# Tuning a minibinder for a DUF6314 protein

How does a small protein grip a surface that mixes greasy side chains, charges and an accessible strand backbone? Burying nonpolar groups is generally favorable, but every polar group taken out of water needs a new partner. This is the problem posed by a site, built mostly from strands, on the DUF6314 domain-containing protein of Chishuiella changwenlii. All structures and outcomes here come from computation, not experiment.

Target sequence: MYTNKPILSFLLGDWTIYREIYSDELLSGQAEGYVTFEESESNSLSYTEKGETYFFDIKKLIPFQKKFLYEFSLDTLTVYFADGVDNGKIYQHYALEDFQNKKVESSEKHFCGNDIYQSYYVIKSDEEFFMKTIINGPKKNFIIDTLFEKVI

Starting binder, 72 residues: MLRPITLLEHKVLFFAERGAIFVAVKVEDEDGNVHYLEVEIDKLKAIDDDKVLAHAARKAVEEHGFEVVGYQ

The two are predicted to dock like this:
Amino acid sequence: MYTNKPILSFLLGDWTIYREIYSDELLSGQAEGYVTFEESESNSLSYTEKGETYFFDIKKLIPFQKKFLYEFSLDTLTVYFADGVDNGKIYQHYALEDFQNKKVESSEKHFCGNDIYQSYYVIKSDEEFFMKTIINGPKKNFIIDTLFEKVI
Amino acid sequence: MLRPITLLEHKVLFFAERGAIFVAVKVEDEDGNVHYLEVEIDKLKAIDDDKVLAHAARKAVEEHGFEVVGYQ
Repeated sequence: MYTNKPILSFLLGDWTIYREIYSDELLSGQAEGYVTFEESESNSLSYTEKGETYFFDIKKLIPFQKKFLYEFSLDTLTVYFADGVDNGKIYQHYALEDFQNKKVESSEKHFCGNDIYQSYYVIKSDEEFFMKTIINGPKKNFIIDTLFEKVI
Repeated sequence: MLRPITLLEHKVLFFAERGAIFVAVKVEDEDGNVHYLEVEIDKLKAIDDDKVLAHAARKAVEEHGFEVVGYQ
């Protein structure tokens, strides 16, 4: 049993999510949806998200759906893509000690071409956390803030 | 020679982890193997009707070495 059981227990269950999407520092869209973390084998959580994003400039809801696998080891959390073309590949990697301090900023960067992808977690309370996704590249500058609120 | 496939579905999805909108395509080959393709599109193309998006999906499939010979 890993020392990360409090973090696994914290995430386990159902969450509503709210997103704000910033393009070049301007709020360009908002989203609502649901996330479920379910227990899986080998100290893992299956992550499923589904919802819709409203983009202000086109005045249209664009759906989203995605799966990840959160795999906990002794001192790390590895997040793998669990659907789509990248299924089985690593998306992000975190040190669990940082995660336990309620403010987790991963230094692990994911590169795709000339774009750099970073993800951060900020734990706000027993029932609330943020996930911030930052995408920087020559022609892309996005920040996507996702607020998670526990469903009781 | 292009590999024949059946186009099973296409969806316009926002991928937050990439900050972009994609046409996600699911296809099946003659052996029953499923393949997934994802093609980034401009936000303005996401408002096109389904026939235009289906054409974009078909072109993307063909650019990956497949020939669409059927639809589900």

In the starting model, the binder's first strand lies along target residues 62 to 65, with a backbone hydrogen bond between binder F14 and target P63. The following loop reaches target F68, F81 and Y91. The binder's third strand passes target V85, and a later loop meets target D57, I58 and K60. This design is the first lead.

## Trial 1: E17->A/Y36->Q

For binding to the target, E17->A/Y36->Q is predicted to be about neutral, and it is not kept. Binder loop residue E17 forms a salt bridge with target K66 and rests against target F68, F81 and Y91. Alanine keeps the F68 and Y91 contacts and adds a backbone hydrogen bond to Y91. On the third strand, Q36 gives up a faint contact with target G84 and V85. The salt bridge appears dispensable, although new contacts elsewhere may compensate.

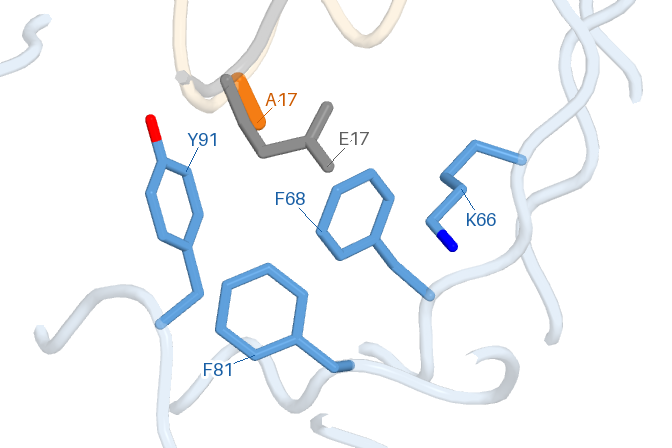
E17->A beside target K66, F68, F81 and Y91, with the old side chain gray, the new one orange and the target blue. These views use one predicted model apiece and draw its polar contacts as dashes; the text follows the consensus of the predictions, so the two can differ.

## Trial 2: A16->L/K43->R

The computed call on A16->L/K43->R is weaker binding than the current lead. In the binder's loops, A16 touches target I144, while K43 lies along target F55 and I58 and pairs with D57. The variant cannot be placed reliably. Both side chains grow, so crowding is a possible cause.

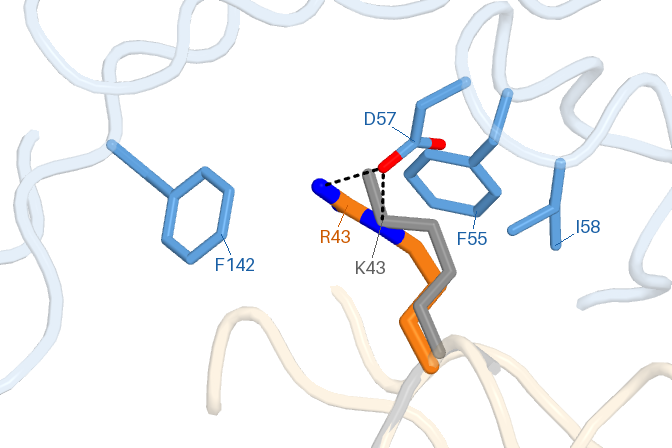
K43->R near target F55, D57, I58 and F142.

## Trial 3: L13->I/E17->M/R18->T/E38->Q

L13->I/E17->M/R18->T/E38->Q is expected to weaken binding greatly. In the lead, binder L13 covers target P63 through Q65, binder R18 pairs with target D86, and binder E38 sits near that same acid. Glutamine would ease the repulsion, but threonine cannot keep the salt bridge. With no dependable model, the cause remains open.

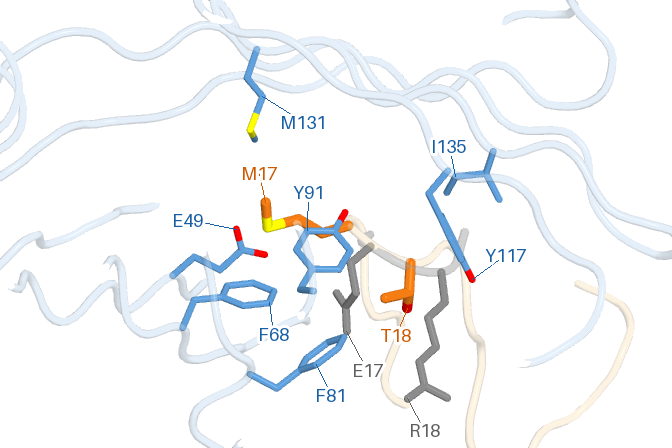
E17->M/R18->T with target residues including F68, F81, Y91 and Y117.

## Trial 4: F14->Y/R18->W/E38->A/I47->L

With F14->Y/R18->W/E38->A/I47->L, predicted affinity falls far below the current lead's. Binder F14 nestles among target I21, T53, F55, I62 and I144, and binder I47 touches target I58 and K60. No clear binding mode emerges for the variant. Burying a hydroxyl at position 14 could be costly, as could losing the charge of R18.

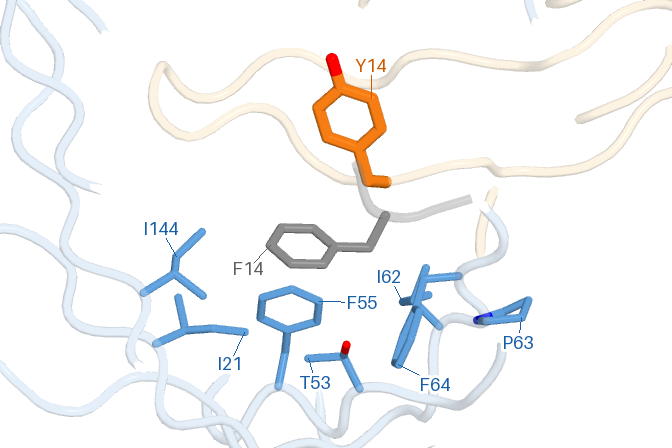
F14->Y, overlaid on the lead's pose, among target residues including I21, F55, I62 and I144.

## Trial 5: V12->R/L13->F/E17->Y/E40->Q

V12->R/L13->F/E17->Y/E40->Q leaves the modeled hold on the target much looser. It puts a charge where binder V12 meets the nonpolar target I62, enlarges binder residues 13 and 17, and removes the acid that pairs with target K140. Any of these could matter, and the new contacts are too uncertain to decide.

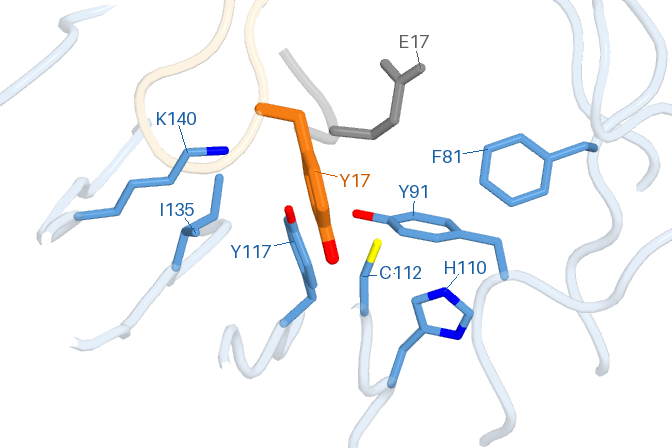
E17->Y, overlaid on the lead's pose, near target residues including F81, Y91 and Y117.

## Trial 6: E17->Y/R18->Y

Modeling suggests that E17->Y/R18->Y loosens binding sharply. The binder loop loses the charges that pair with target K66 and D86, and no trustworthy arrangement results. An aromatic patch on the target apparently does not guarantee a home for more rings.

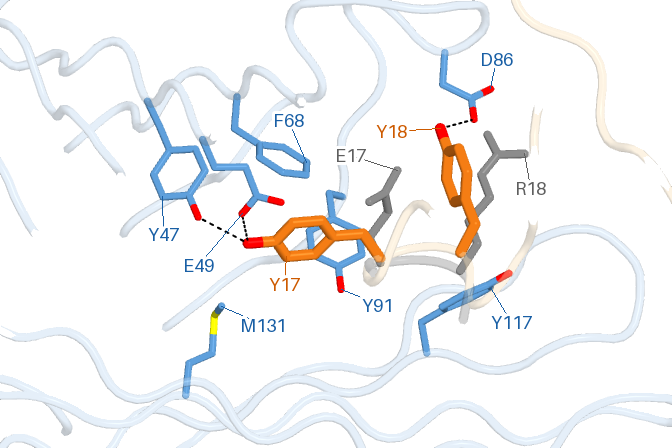
E17->Y/R18->Y with target residues including F68, D86 and Y91.

## Trial 7: V12->Q/E38->I

V12->Q/E38->I is predicted to be very harmful to binding. Glutamine brings a polar amide to the contact with target I62, which may be unfavorable. Isoleucine looks a reasonable neighbor for target V85 and removes a like charge near target D86, yet the variant finds no convincing placement.

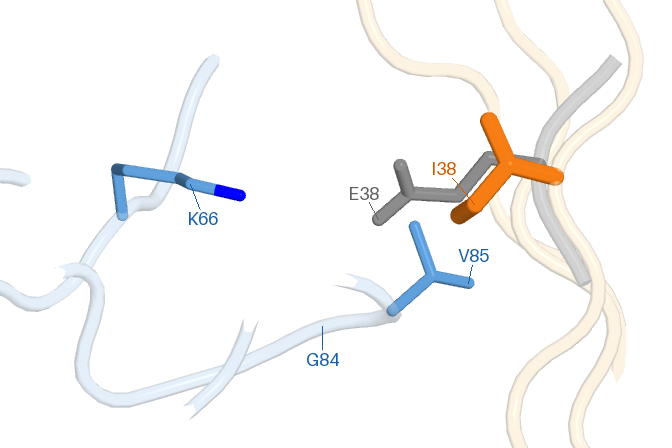
E38->I, overlaid on the lead's pose, near target K66, G84 and V85.

## Trial 8: E17->T/I21->V/I47->T/A57->E

The computed call on E17->T/I21->V/I47->T/A57->E is greatly improved binding, and it becomes the current lead. Binder T17 keeps the contacts with target F68, F81 and Y91 but lets go of K66. A small, neutral side chain may be cheaper to bury among rings than a carboxylate.

On the second strand, binder V21 retains target I62 and loses F55. Binder T47 retains target K60 and loses I58, while E57, on the binder's helix, makes no lasting contact. Some packing also disappears elsewhere, so the contacts do not readily explain the gain, and no single mutation can claim it.

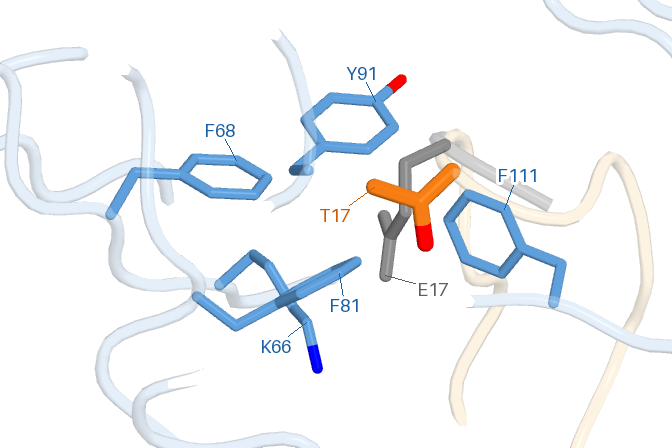
E17->T beside target K66, F68, F81, Y91 and F111.

## Trial 9: E9->S/K26->D

E9->S/K26->D is expected to improve binding, and both mutations join the current lead. These positions, on the binder's first and second strands, have no stable target contact before or after. Elsewhere, binder Y36 settles against target G84 and V85, while binder E38 loses a hydrogen bond to the V85 backbone. The effect may be indirect, through a shift in the sheet or in charge distribution.

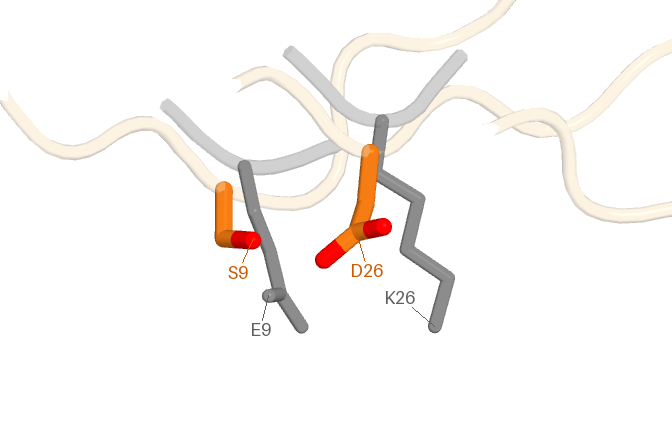
E9->S/K26->D, with no target residue near enough to draw.

## Trial 10: K11->L/L13->I/T17->V/K43->R

With K11->L/L13->I/T17->V/K43->R, predicted affinity drops far below the current lead's. Leucine cannot reproduce the side-chain hydrogen bonding of binder K11, which bonds to target Q65, and valine removes the hydroxyl of binder T17. The other swaps keep their chemistry but change shape. The bound structure is unresolved, so blame cannot be assigned.

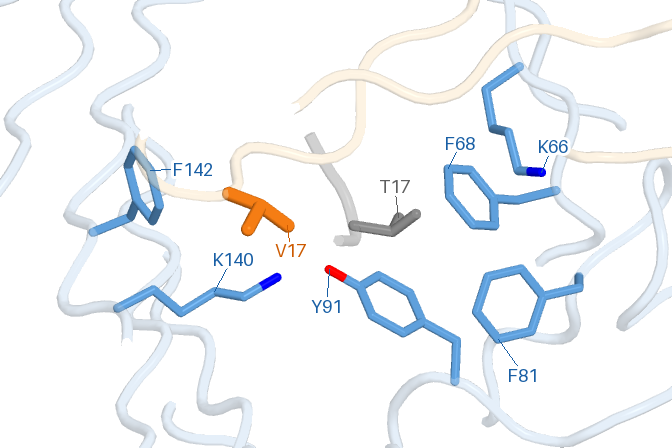
T17->V, overlaid on the lead's pose, near target residues including F68, F81 and Y91.

## Trial 11: F15->Y/L44->G

F15->Y/L44->G leaves the modeled grip far looser. Binder F15, on the first strand, only grazes target Q65, whereas binder L44 leans on target I58. Glycine removes that side chain and may make its loop floppier, though no reliable structure confirms this.

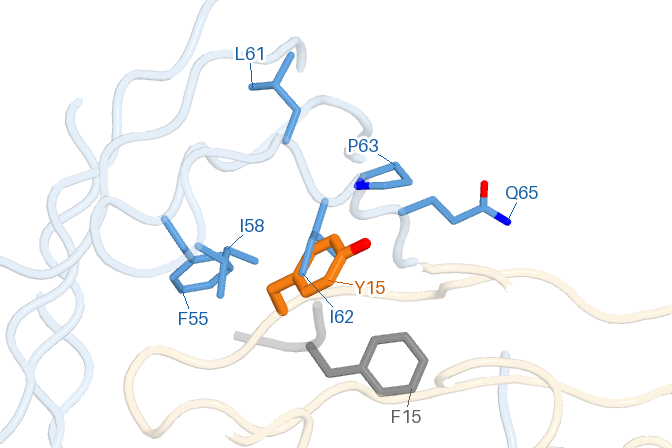
F15->Y, overlaid on the lead's pose, near target residues including I62, P63 and Q65.

## Trial 12: V12->M/F14->S

Modeling suggests that V12->M/F14->S greatly loosens binding. Binder V12 now only brushes the target, but binder F14 fits against target I21, F55 and I144. The variant's position is uncertain, and trading that ring for a small polar group is a plausible reason for the loss.

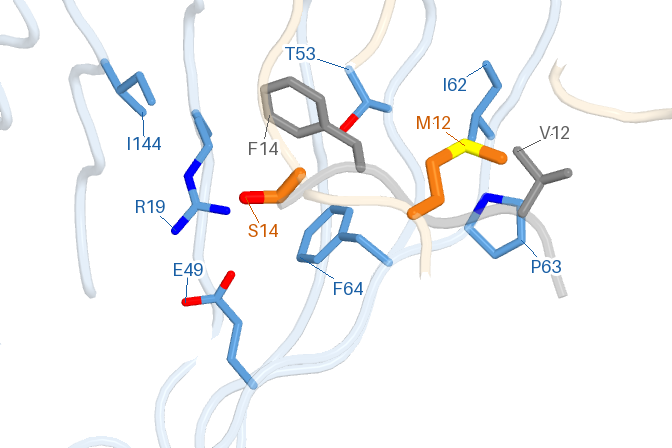
V12->M/F14->S with target residues including T53, I62, P63 and I144.

## Trial 13: V21->L/E38->G

V21->L/E38->G is predicted to harm binding severely. Binder V21 touches target I62, and binder E38 touches target V85. No credible complex is available for comparison, but leucine may crowd its site, and glycine generally destabilizes strands.

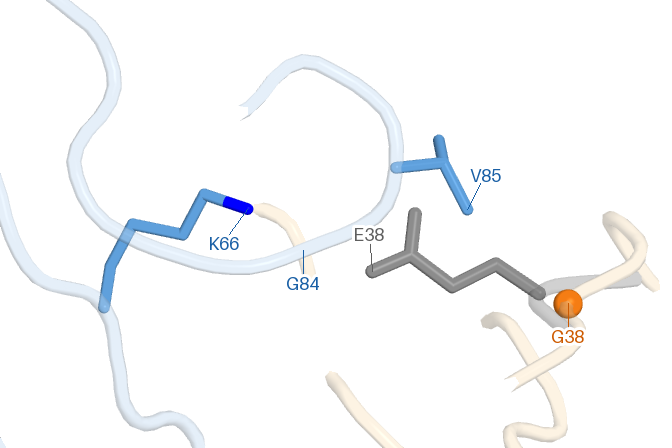
E38->G, overlaid on the lead's pose, near target K66, G84 and V85.

## Trial 14: K11->R/F14->A/F15->I/A16->E

The computed call on K11->R/F14->A/F15->I/A16->E is much weaker binding. Binder R11 preserves the hydrogen bond to target Q65, and binder I15 has no lasting contact. Binder A14 keeps its backbone bond to target P63 and touches F55, but loses target I21 and I144.

Binder E16 now reaches those residues, pairs with target R19 and hydrogen-bonds to target T53, while approaching the like charge of target E49. New polar contacts seem a poor exchange for a buried ring.

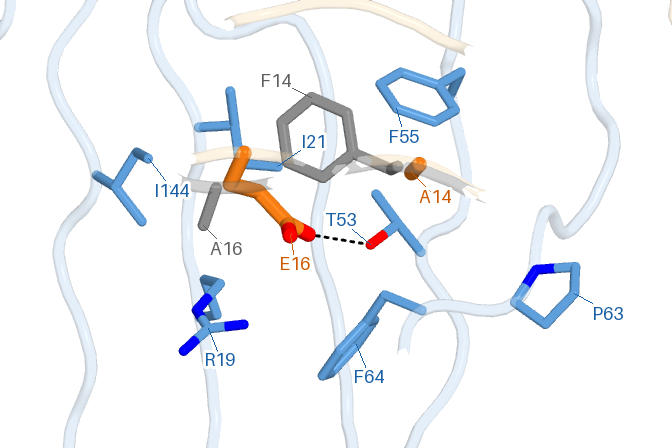
F14->A/A16->E with target residues including R19, I21, T53, F55 and I144.

## Trial 15: K11->V/L13->F/R18->T/E38->N

K11->V/L13->F/R18->T/E38->N is expected to weaken binding greatly. It replaces the binder residues that bond to target Q65 and D86, adds bulk beside target P63, and shortens the side chain on target V85. Lost polar pairing may contribute, but the variant's contacts cannot be established.

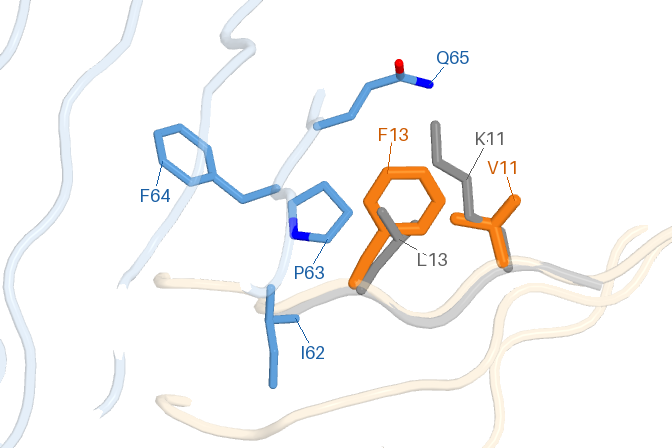
K11->V/L13->F beside target I62, P63, F64 and Q65.

## Trial 16: L13->Y/K43->Q

With L13->Y/K43->Q, predicted affinity is lower than the current lead's. Binder Y13 still covers target P63 through Q65. Binder Q43 keeps target F55, loses I58 and replaces the D57 salt bridge with a hydrogen bond. Binder K11 and L44 also lose their contacts with target Q65 and I58, respectively. Weaker anchoring at either location could explain the decline.

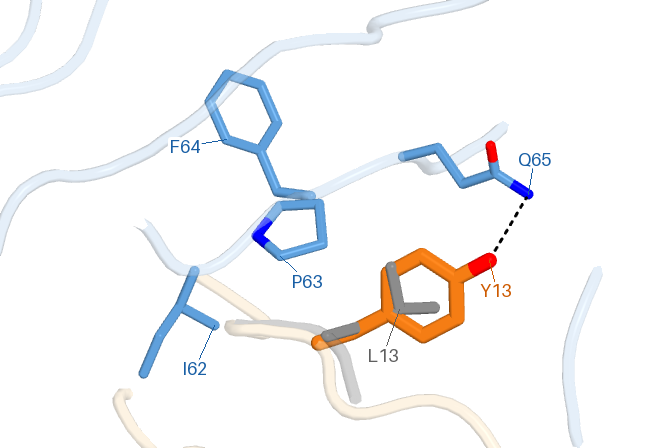
L13->Y beside target I62, P63, F64 and Q65.

## The final design

The best design is the lead from trial 9. It carries E9->S/E17->T/I21->V/K26->D/I47->T/A57->E, has a confidently modeled interface, and is predicted to bind far better than the start.

Final sequence: MLRPITLLSHKVLFFATRGAVFVAVDVEDEDGNVHYLEVEIDKLKATDDDKVLAHAERKAVEEHGFEVVGYQ

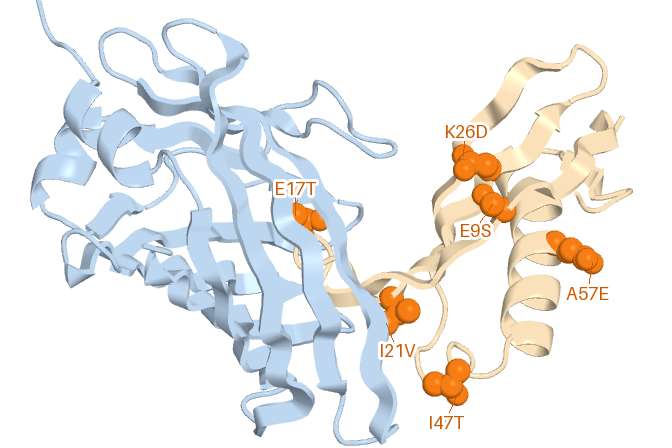
The final complex, with the target pale blue, the binder pale orange and the mutated side chains as orange spheres.

## What this target wants

Every trial combines mutations, so preferences at single positions are inferences. The predictions favor a binder strand paired with the backbone of target P63, carrying leucine at 13, phenylalanine at 14 for the hydrophobic patch, and a hydrogen-bond donor at 11 for target Q65. In the next loop they favor alanine at 16 and threonine at 17, the latter against the target's aromatic rings.

Around this center, binder R18 and K43 supply positive charges for target D86 and D57. Binder V21, Y36, E38, L44 and T47 complete the packing, and positions outside the interface also appear to matter.

The predictions disfavor combinations that replace binder F14 or L13, enlarge A16, put methionine, tyrosine or even valine at 17, neutralize R18 or K43, or introduce glycine at 38 or 44. Even the conservative K43->R appears only in variants predicted to bind less well, which suggests that shape may count alongside charge.